# Mutating a minibinder against a dinitrogenase iron-molybdenum cofactor biosynthesis protein

The binder covers a surface made of two helices and a neighboring glycine-rich loop on a bacterial dinitrogenase iron-molybdenum cofactor biosynthesis protein. The binder itself is a helical protein of 68 residues.

Target sequence: MSIMKVAISVTKAGNDATLEMRFGRCPYFAVYDSDTQAYEWFENSGIKAASGAGTGASQALLDRGVEVVISGQFGPKAAQILNSAKVKMLLAPADLPLAETIAKWQAGNLKEYAIQRY

Starting binder: ESARVRELQQRFLDLLAKLEDAGPGNDERFARLAPRYIKFYNARKRFGPNGPYEEDAEEALEEEEAAQ

The two are predicted to dock like this:
């Protein structure tokens, strides 16, 4: 229950952003700091990647110390990177407003992504 | 920090990216490599350059590069 950084795949930068369906190819990530209750946004370079969009997005979140990521869906290979790094993966409906997504997370109302075994 | 460590990290990320997009026959290879990368990534931040983790990282990369 200490400091926690939560990433959310979002349609744009700004408080009026909404949840994006895809993790690796979302246009932006919002990073919520639960201690300060502040957001920062960054453009996801994976949106234009020819290959490895999920790998690149995962690395960008690791570099920012993210512990939880919320998205509409995850690719199974990106999920393996995130799971190996002990980043929790949660699902939320596409187009949910950013503030509502965080409220649902805080209430424990988001389902966990089920990792595939291979 | 060190050039060797940067090179190893980039090799991991390039290989993971390639395996991510290579189709269903590469799922198990990706699953083997991802935890090895994370081990390297975490150890790099903890121990800095020239730690014993660099040899394990190189072995992991060579195994998967040779399997291609």
């Amino acid at each position: 229950m200490s400091i926690m950084k939560v990433a959310i795949s979002v349609t744009k930068a700004g408080n009026d952003a909404t949840l994006e369906m895809r993790f690796g190819r979302c246009p932006y990530f919002a990073v919520y700091d639960s201690d300060t209750q502040a957001y920062e946004w960054f453009e996801n370079s994976g949106i234009k990647a020819a290959s490895g969009a999920g790998t690149g997005a995962s690395q960008a979140l690791l570099d920012r110390g993210v512990e939880v990521v919320i998205s509409g869906q995850f690719g199974p290979k990106a999920a393996q990177i995130l799971n190996s790094a002990k980043v929790k993966m949660l699902l939320a409906p596409a187009d949910l407003p950013l503030a509502e997504t965080i409220a649902k997370w805080q209430a424990g109302n988001l389902k966990e992504y089920a990792i595939q075994r291979y | 920090e060190s050039a060797r460590v940067r090179e190893l990290q980039q090799r991991f990320l390039d290989l993971l990216a390639k395996l991510e997009d290579a189709g269903p026959g590469n799922d198990e290879r990706f699953a083997r490599l991802a935890p090895r990368y994370i081990k390297f990534y975490n150890a790099r931040k903890r121990f800095g350059p020239n730690g014993p983790y660099e040899e394990d990282a190189e072995e992991a990369l060579e195994e998967e590069e040779a399997a291609q």

At the start, binder helix 1 lies along target residues S51 to Q59, while helix 2 crosses the stretch from K77 to A85 and reaches Q59, L62 and D63. All structures and outcomes here are computed predictions, with nothing measured in a lab. Each design is made from the best one so far, called the baseline, and compared with it.

## 1. P35E

P35, in binder helix 2, only grazes target S84. With glutamate here, predicted affinity rises, and P35E enters the baseline.

E35 is just as peripheral, but elsewhere binder G23 gains a backbone hydrogen bond to target K77, and binder E28 and A31 settle against target Y118 and Q80. Binder D27 loses its packing against K77. Proline lacks the amide hydrogen a helix uses, so replacing it may let helix 2 sit better.

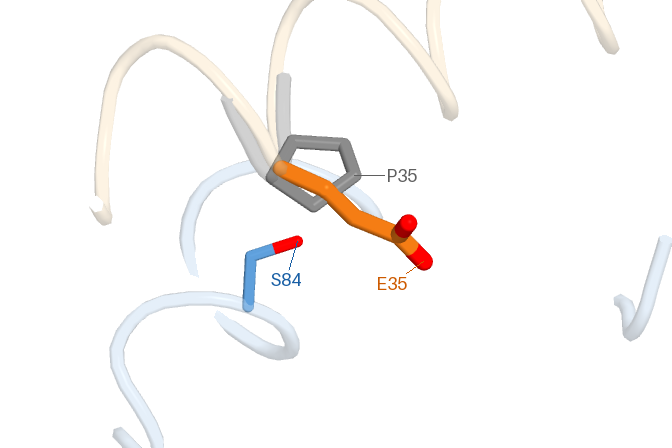
P35E beside target S84, with the old side chain gray, the new one orange and target residues blue. Here and below, any dashes link polar atoms that lie close in one sampled model; a bond that most other predictions lack is treated as absent in the text.

## 2. I38V

I38, in helix 2, rests against target S84 and A85. The valine design ranks worse and is dropped.

V38 keeps both partners, and binder Y41 adds a hydrogen bond to the backbone of target D63. The contacts do not explain the decline, though the smaller side chain may fit less snugly in this background.

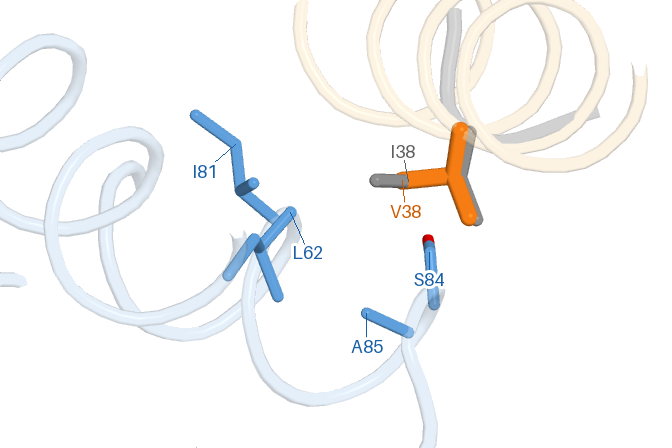
I38V with target L62, I81, S84 and A85.

## 3. Q9R/L13V/A22V/E28Q

In helix 1, Q9 brushes target Q59 and L13 packs against it. Loop residue A22 skims target K77, and E28 of helix 2 lies against target Y118. The calculation strongly disfavors the combination.

R9 forms a salt bridge with target D63, V13 still meets Q59, and the V22 backbone bonds to K77. However, Q28 nearly leaves Y118, binder G23 loses its bond to K77, and binder A31 parts from target Q80 and Y118. These losses plausibly outweigh the new polar contacts.

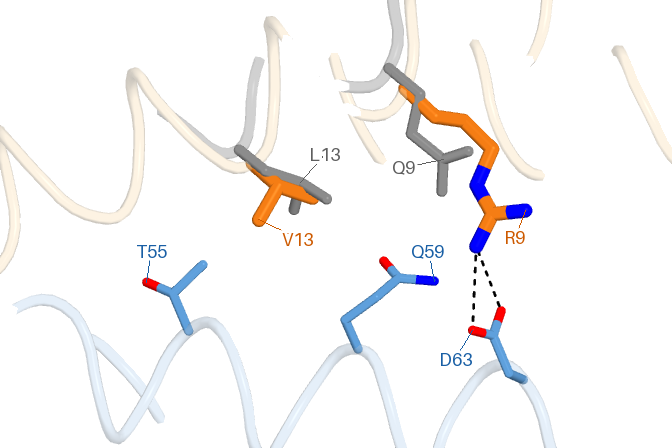
L13V and Q9R with target T55, Q59 and D63.

## 4. I38R

Arginine replaces the helix 2 isoleucine that sits on target S84 and A85. Predicted affinity falls sharply, so I38 stays.

The binder can no longer be placed reliably. A long, charged side chain is probably hard to accommodate where the helix passes close to these small target residues.

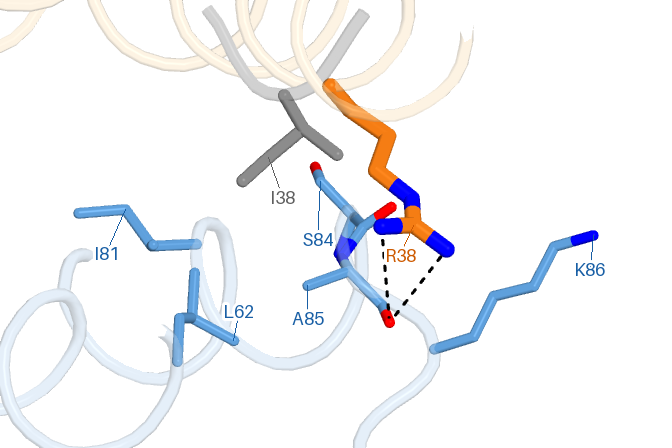
I38R with target L62, I81, S84, A85 and K86.

## 5. E1S

E1, at the binder's N-terminus, has no lasting contact with the target. Serine comes out ahead in the prediction and joins P35E in the baseline.

S1 makes no steady contact either, so the interface offers no explanation. Serine often caps the start of a helix and may help indirectly that way.

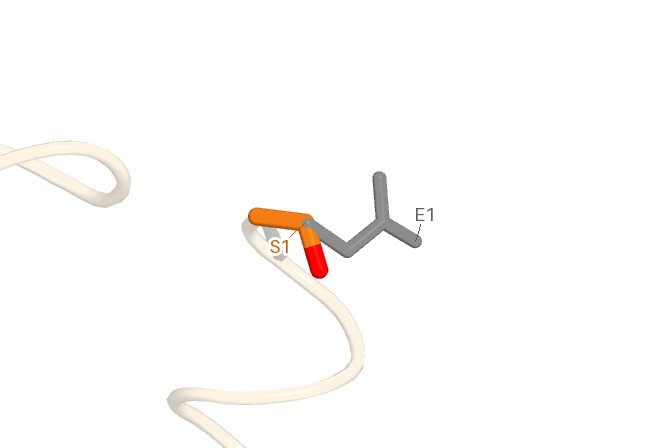
E1S, with no target residue near enough to draw.

## 6. E20Q/G23N/D27Y/Y37N

E20, in helix 1, hydrogen-bonds to the backbone of target G54 and T55 and to the T55 side chain. Target K77 bonds to the backbones of E20 and loop residue G23, and forms a salt bridge with D27 of helix 2. Further along that helix, Y37 hydrogen-bonds to target Q59. This design ranks far worse and is set aside.

Its placement is too uncertain to read contacts from. Removing two negative charges while disturbing several hydrogen bonds is a likely cause, but no single mutation can be blamed.

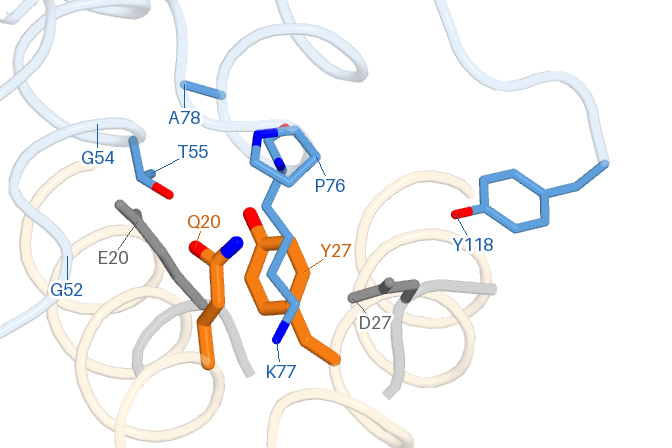
E20Q and D27Y laid onto the baseline pose, with target G52, G54, T55, K77 and Y118.

## 7. F30L

The ring of F30, in helix 2, spans target K77, Q80 and I81. Leucine is expected to reduce affinity greatly, and the baseline keeps F30.

L30 reaches only K77. Binder E20 also loses its packing and backbone bond with K77, and binder A31 leaves Q80. In this background, the swap appears to unsettle the neighboring contacts as well as its own.

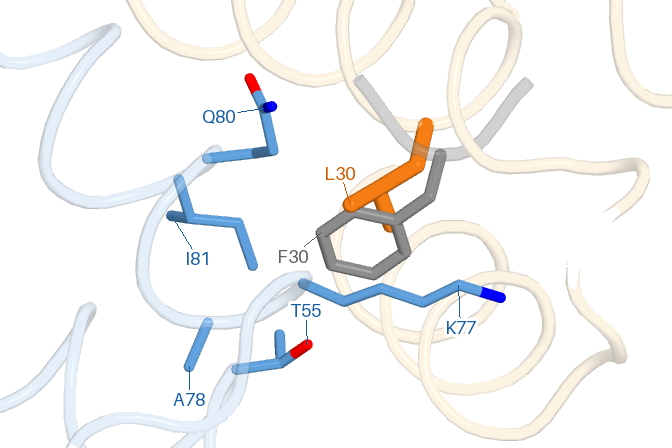
F30L with target T55, K77, A78, Q80 and I81.

## 8. L16T/E20K/E28V/A31N

In helix 1, L16 leans on target T55 and E20 bonds to target G54 and T55. In helix 2, E28 and A31 touch target Y118, with A31 also meeting Q80. The design comes out far behind in the prediction.

No dependable pose emerges. G54 and T55 lie near the start of a target helix, where free backbone NH groups suit a carboxylate. Lysine should match that site poorly, although the other mutations may contribute.

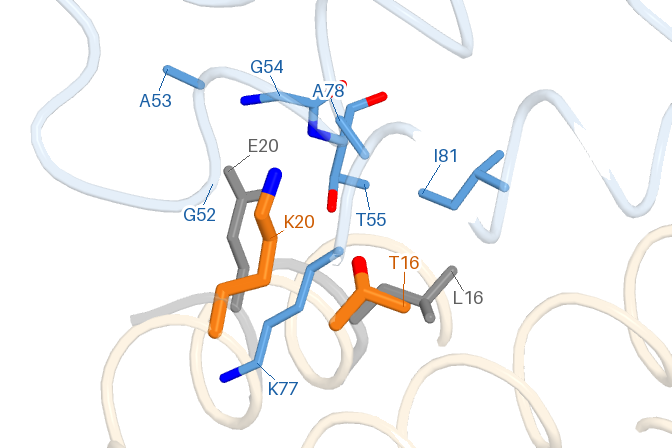
E20K and L16T laid onto the baseline pose, with target G52, G54, T55, K77 and I81.

## 9. L19Q/D27S/F30I/Y41K

Target K77 is held by the backbone of L19 in helix 1, and by the charge of D27 and the ring of F30 in helix 2. Binder Y41 hydrogen-bonds to target L62 and D63. Predicted affinity falls steeply, and none of the mutations is kept.

The model finds no trustworthy arrangement. Changing so much around K77 may be responsible, and polar Q19 could also weaken the binder's own packing.

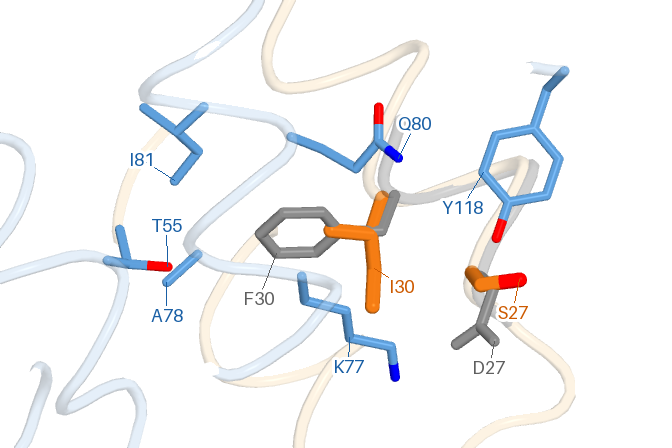
F30I and D27S laid onto the baseline pose, with target K77, Q80, I81 and Y118.

## 10. N26S/F30A/I38V/Y41L

Loop residue N26 just reaches target K77. In helix 2, F30 covers target K77, Q80 and I81, I38 meets S84 and A85, and Y41 bonds to L62 and D63. The set is favored by the calculation, and all four mutations enter the baseline.

S26 hydrogen-bonds to K77, A30 touches only K77, V38 keeps its partners, and L41 merely brushes target Q59 and L62. Binder L16 moves from target T55 to I81, binder A34 gains Q80, and binder E20 lets go of K77.

Smaller side chains may allow the helices to reseat together. Since I38V and F30L each ranked worse alone, the effect of trimming these positions seems to depend on context, and no one mutation earns the credit.

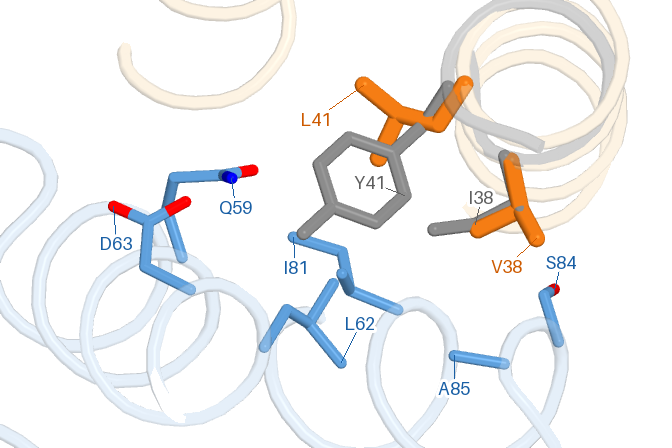
I38V and Y41L with target Q59, L62, D63, I81, S84 and A85.

## 11. D27T

D27, early in helix 2, forms a salt bridge with target K77. Threonine leaves predicted affinity about level, so the baseline retains aspartate.

T27 packs against target K77 and Y118. That packing may offset the lost charge pair, which is often worth little when exposed to water.

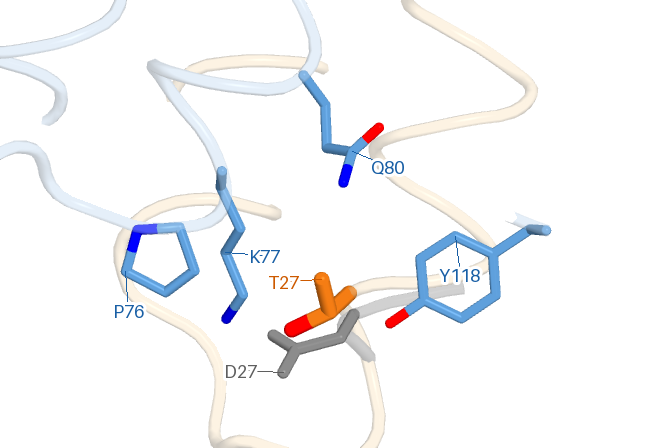
D27T with target P76, K77, Q80 and Y118.

## 12. S1D/L13I/R36N/E63A

L13, in helix 1, lies against target Q59. Binder S1 at the terminus, R36 in helix 2 and E63 in helix 3 have no stable target partners. The design ranks much worse and is discarded.

With no reliable pose, contacts cannot explain the result. Isoleucine and asparagine suit helices less well than the residues they replace, so the binder's fold may suffer.

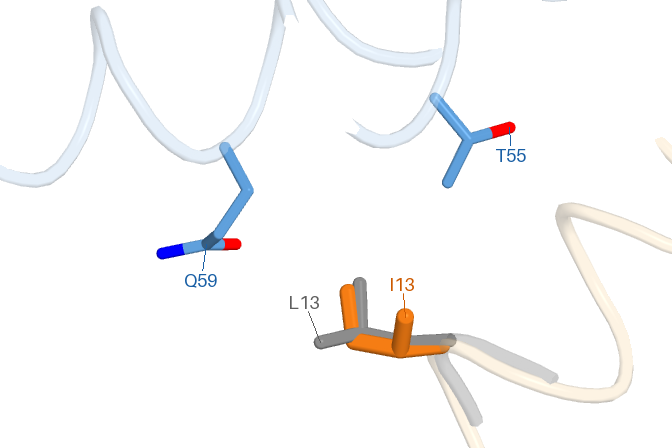
L13I with target T55 and Q59.

## 13. Y53E

Binder Y53 sits in a loop without steady target contact. Glutamate is disfavored by the calculation, and tyrosine stays.

E53 does not engage the target either. Any cause is presumably indirect, such as lost aromatic packing within the binder.

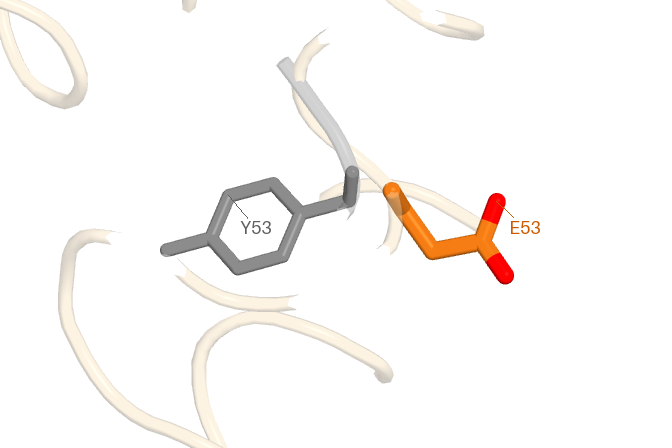
Y53E, with no target residue close enough to show.

## 14. E35Q

E35, in helix 2, makes glancing contact with target S84. Glutamine ranks about the same, and E35 remains.

Q35 touches S84 just as lightly. Charge seems unimportant here, which supports the idea that design 1 benefits from losing proline.

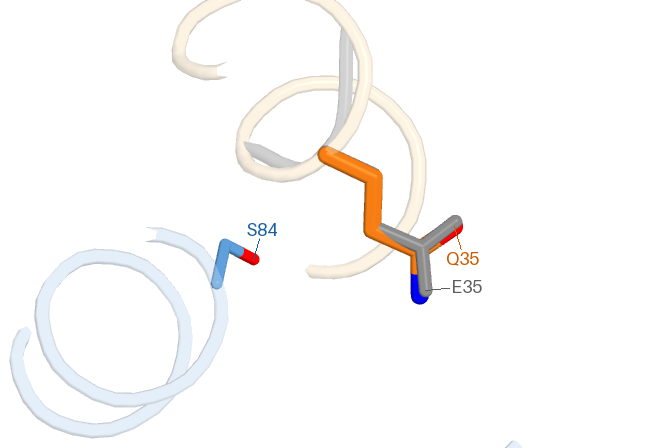
E35Q beside target S84.

## 15. E20Y/D21Y/A31G/E35M

At the end of helix 1, E20 bonds to target G54 and T55, while D21 touches target S51 and bonds to the G52 backbone. In helix 2, A31 meets target Q80 and Y118, and E35 grazes S84. These mutations are expected to reduce affinity severely and are not kept.

The binder's position becomes uncertain. Bulky tyrosines probably cannot reproduce the carboxylates' hydrogen bonds, and glycine may loosen helix 2.

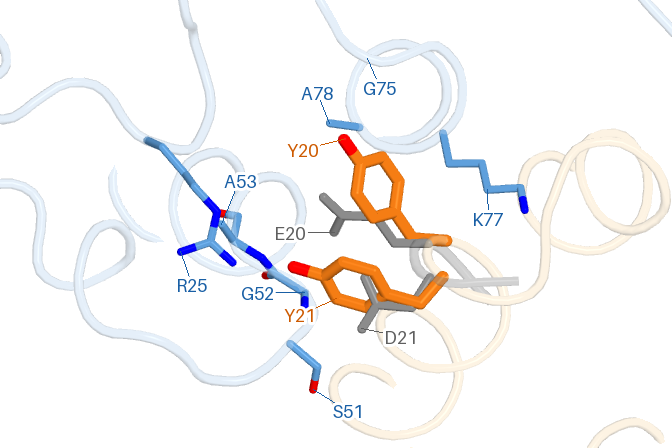
E20Y and D21Y laid onto the baseline pose, with target R25, S51, G52, A53 and K77.

## 16. L16Y/E20R/G23T/A34E

In helix 1, L16 rests on target I81 and E20 bonds to G54 and T55. The backbone of binder loop residue G23 bonds to target K77, and A34 of helix 2 fits against target Q80 and I81. The prediction puts this design far behind the baseline.

It yields no credible pose. Charge reversal at binder position 20 and crowding around I81 are both plausible causes.

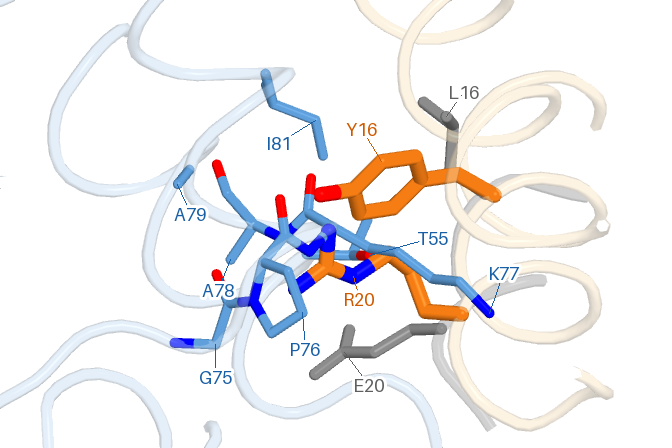
E20R and L16Y laid onto the baseline pose, with target T55, K77, A78 and I81.

## 17. L19V/E20N/D21F/E35Q

In helix 1, the L19 backbone bonds to target K77, while E20 and D21 grip the target segment from S51 to T55. E35 of helix 2 skims target S84. Predicted affinity falls by a wide margin, and the baseline stands.

The binder shifts: V19 scarcely reaches K77, N20 has no steady partner, and F21 lies on target P76, K77 and Q80, while Q35 still skims S84. Binder Q9 now bonds to target Q59 as binder L13 leaves it, and K77 trades binder G23 and S26 for the backbones of L16 and A17. Losing the acidic pair likely frees helix 1 to slide.

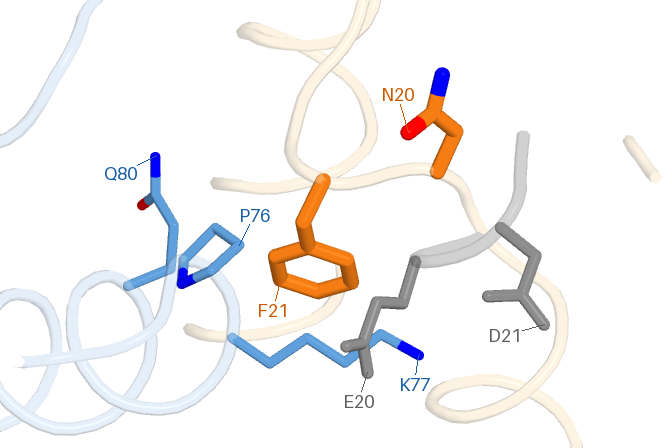
D21F and E20N with target P76, K77 and Q80, the baseline binder laid onto the variant's pose.

## The best design and what the target wants

Design 10 is the best overall. It carries E1S/N26S/F30A/P35E/I38V/Y41L, ranks far better than the start, and has a confidently predicted interface.

Final binder: SSARVRELQQRFLDLLAKLEDAGPGSDERAARLAERYVKFLNARKRFGPNGPYEEDAEEALEEEEAAQ

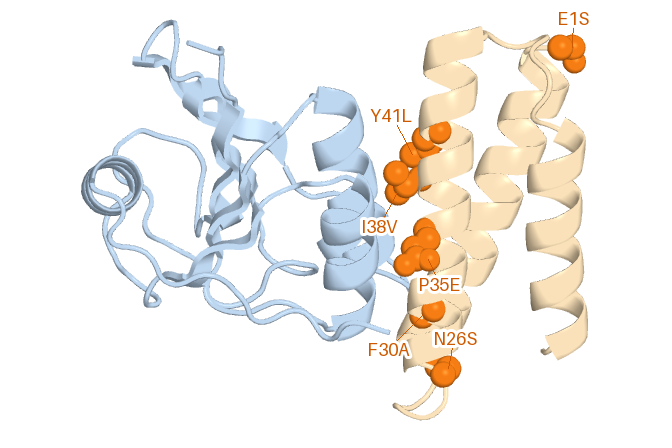
The whole final complex, with the target pale blue, the binder pale orange and side chains that differ from the start as orange spheres.

The predictions favor acidic side chains at binder positions 20 and 21, hydrogen-bonded to the target backbone at G52, G54 and T55. Every design replacing E20 ranks far worse, though always with other mutations present. Target K77 is surrounded by polar partners: the binder's L19 and G23 backbones, S26 and D27, where threonine serves about equally well.

Along target Q80 to A85, the favored surface is nonpolar and mostly compact, formed by binder L16, A31, A34 and V38. Binder L13 and Y37 hold target Q59, and E28 rests on target Y118. A30 and V38 are supported only as part of a set with S26 and L41.

Away from the contacts, the calculation prefers serine to glutamate at binder position 1, and tyrosine to glutamate at 53. It argues against proline at 35, arginine at 38, making F30L or I38V alone, and combinations that remove the carboxylate at 20.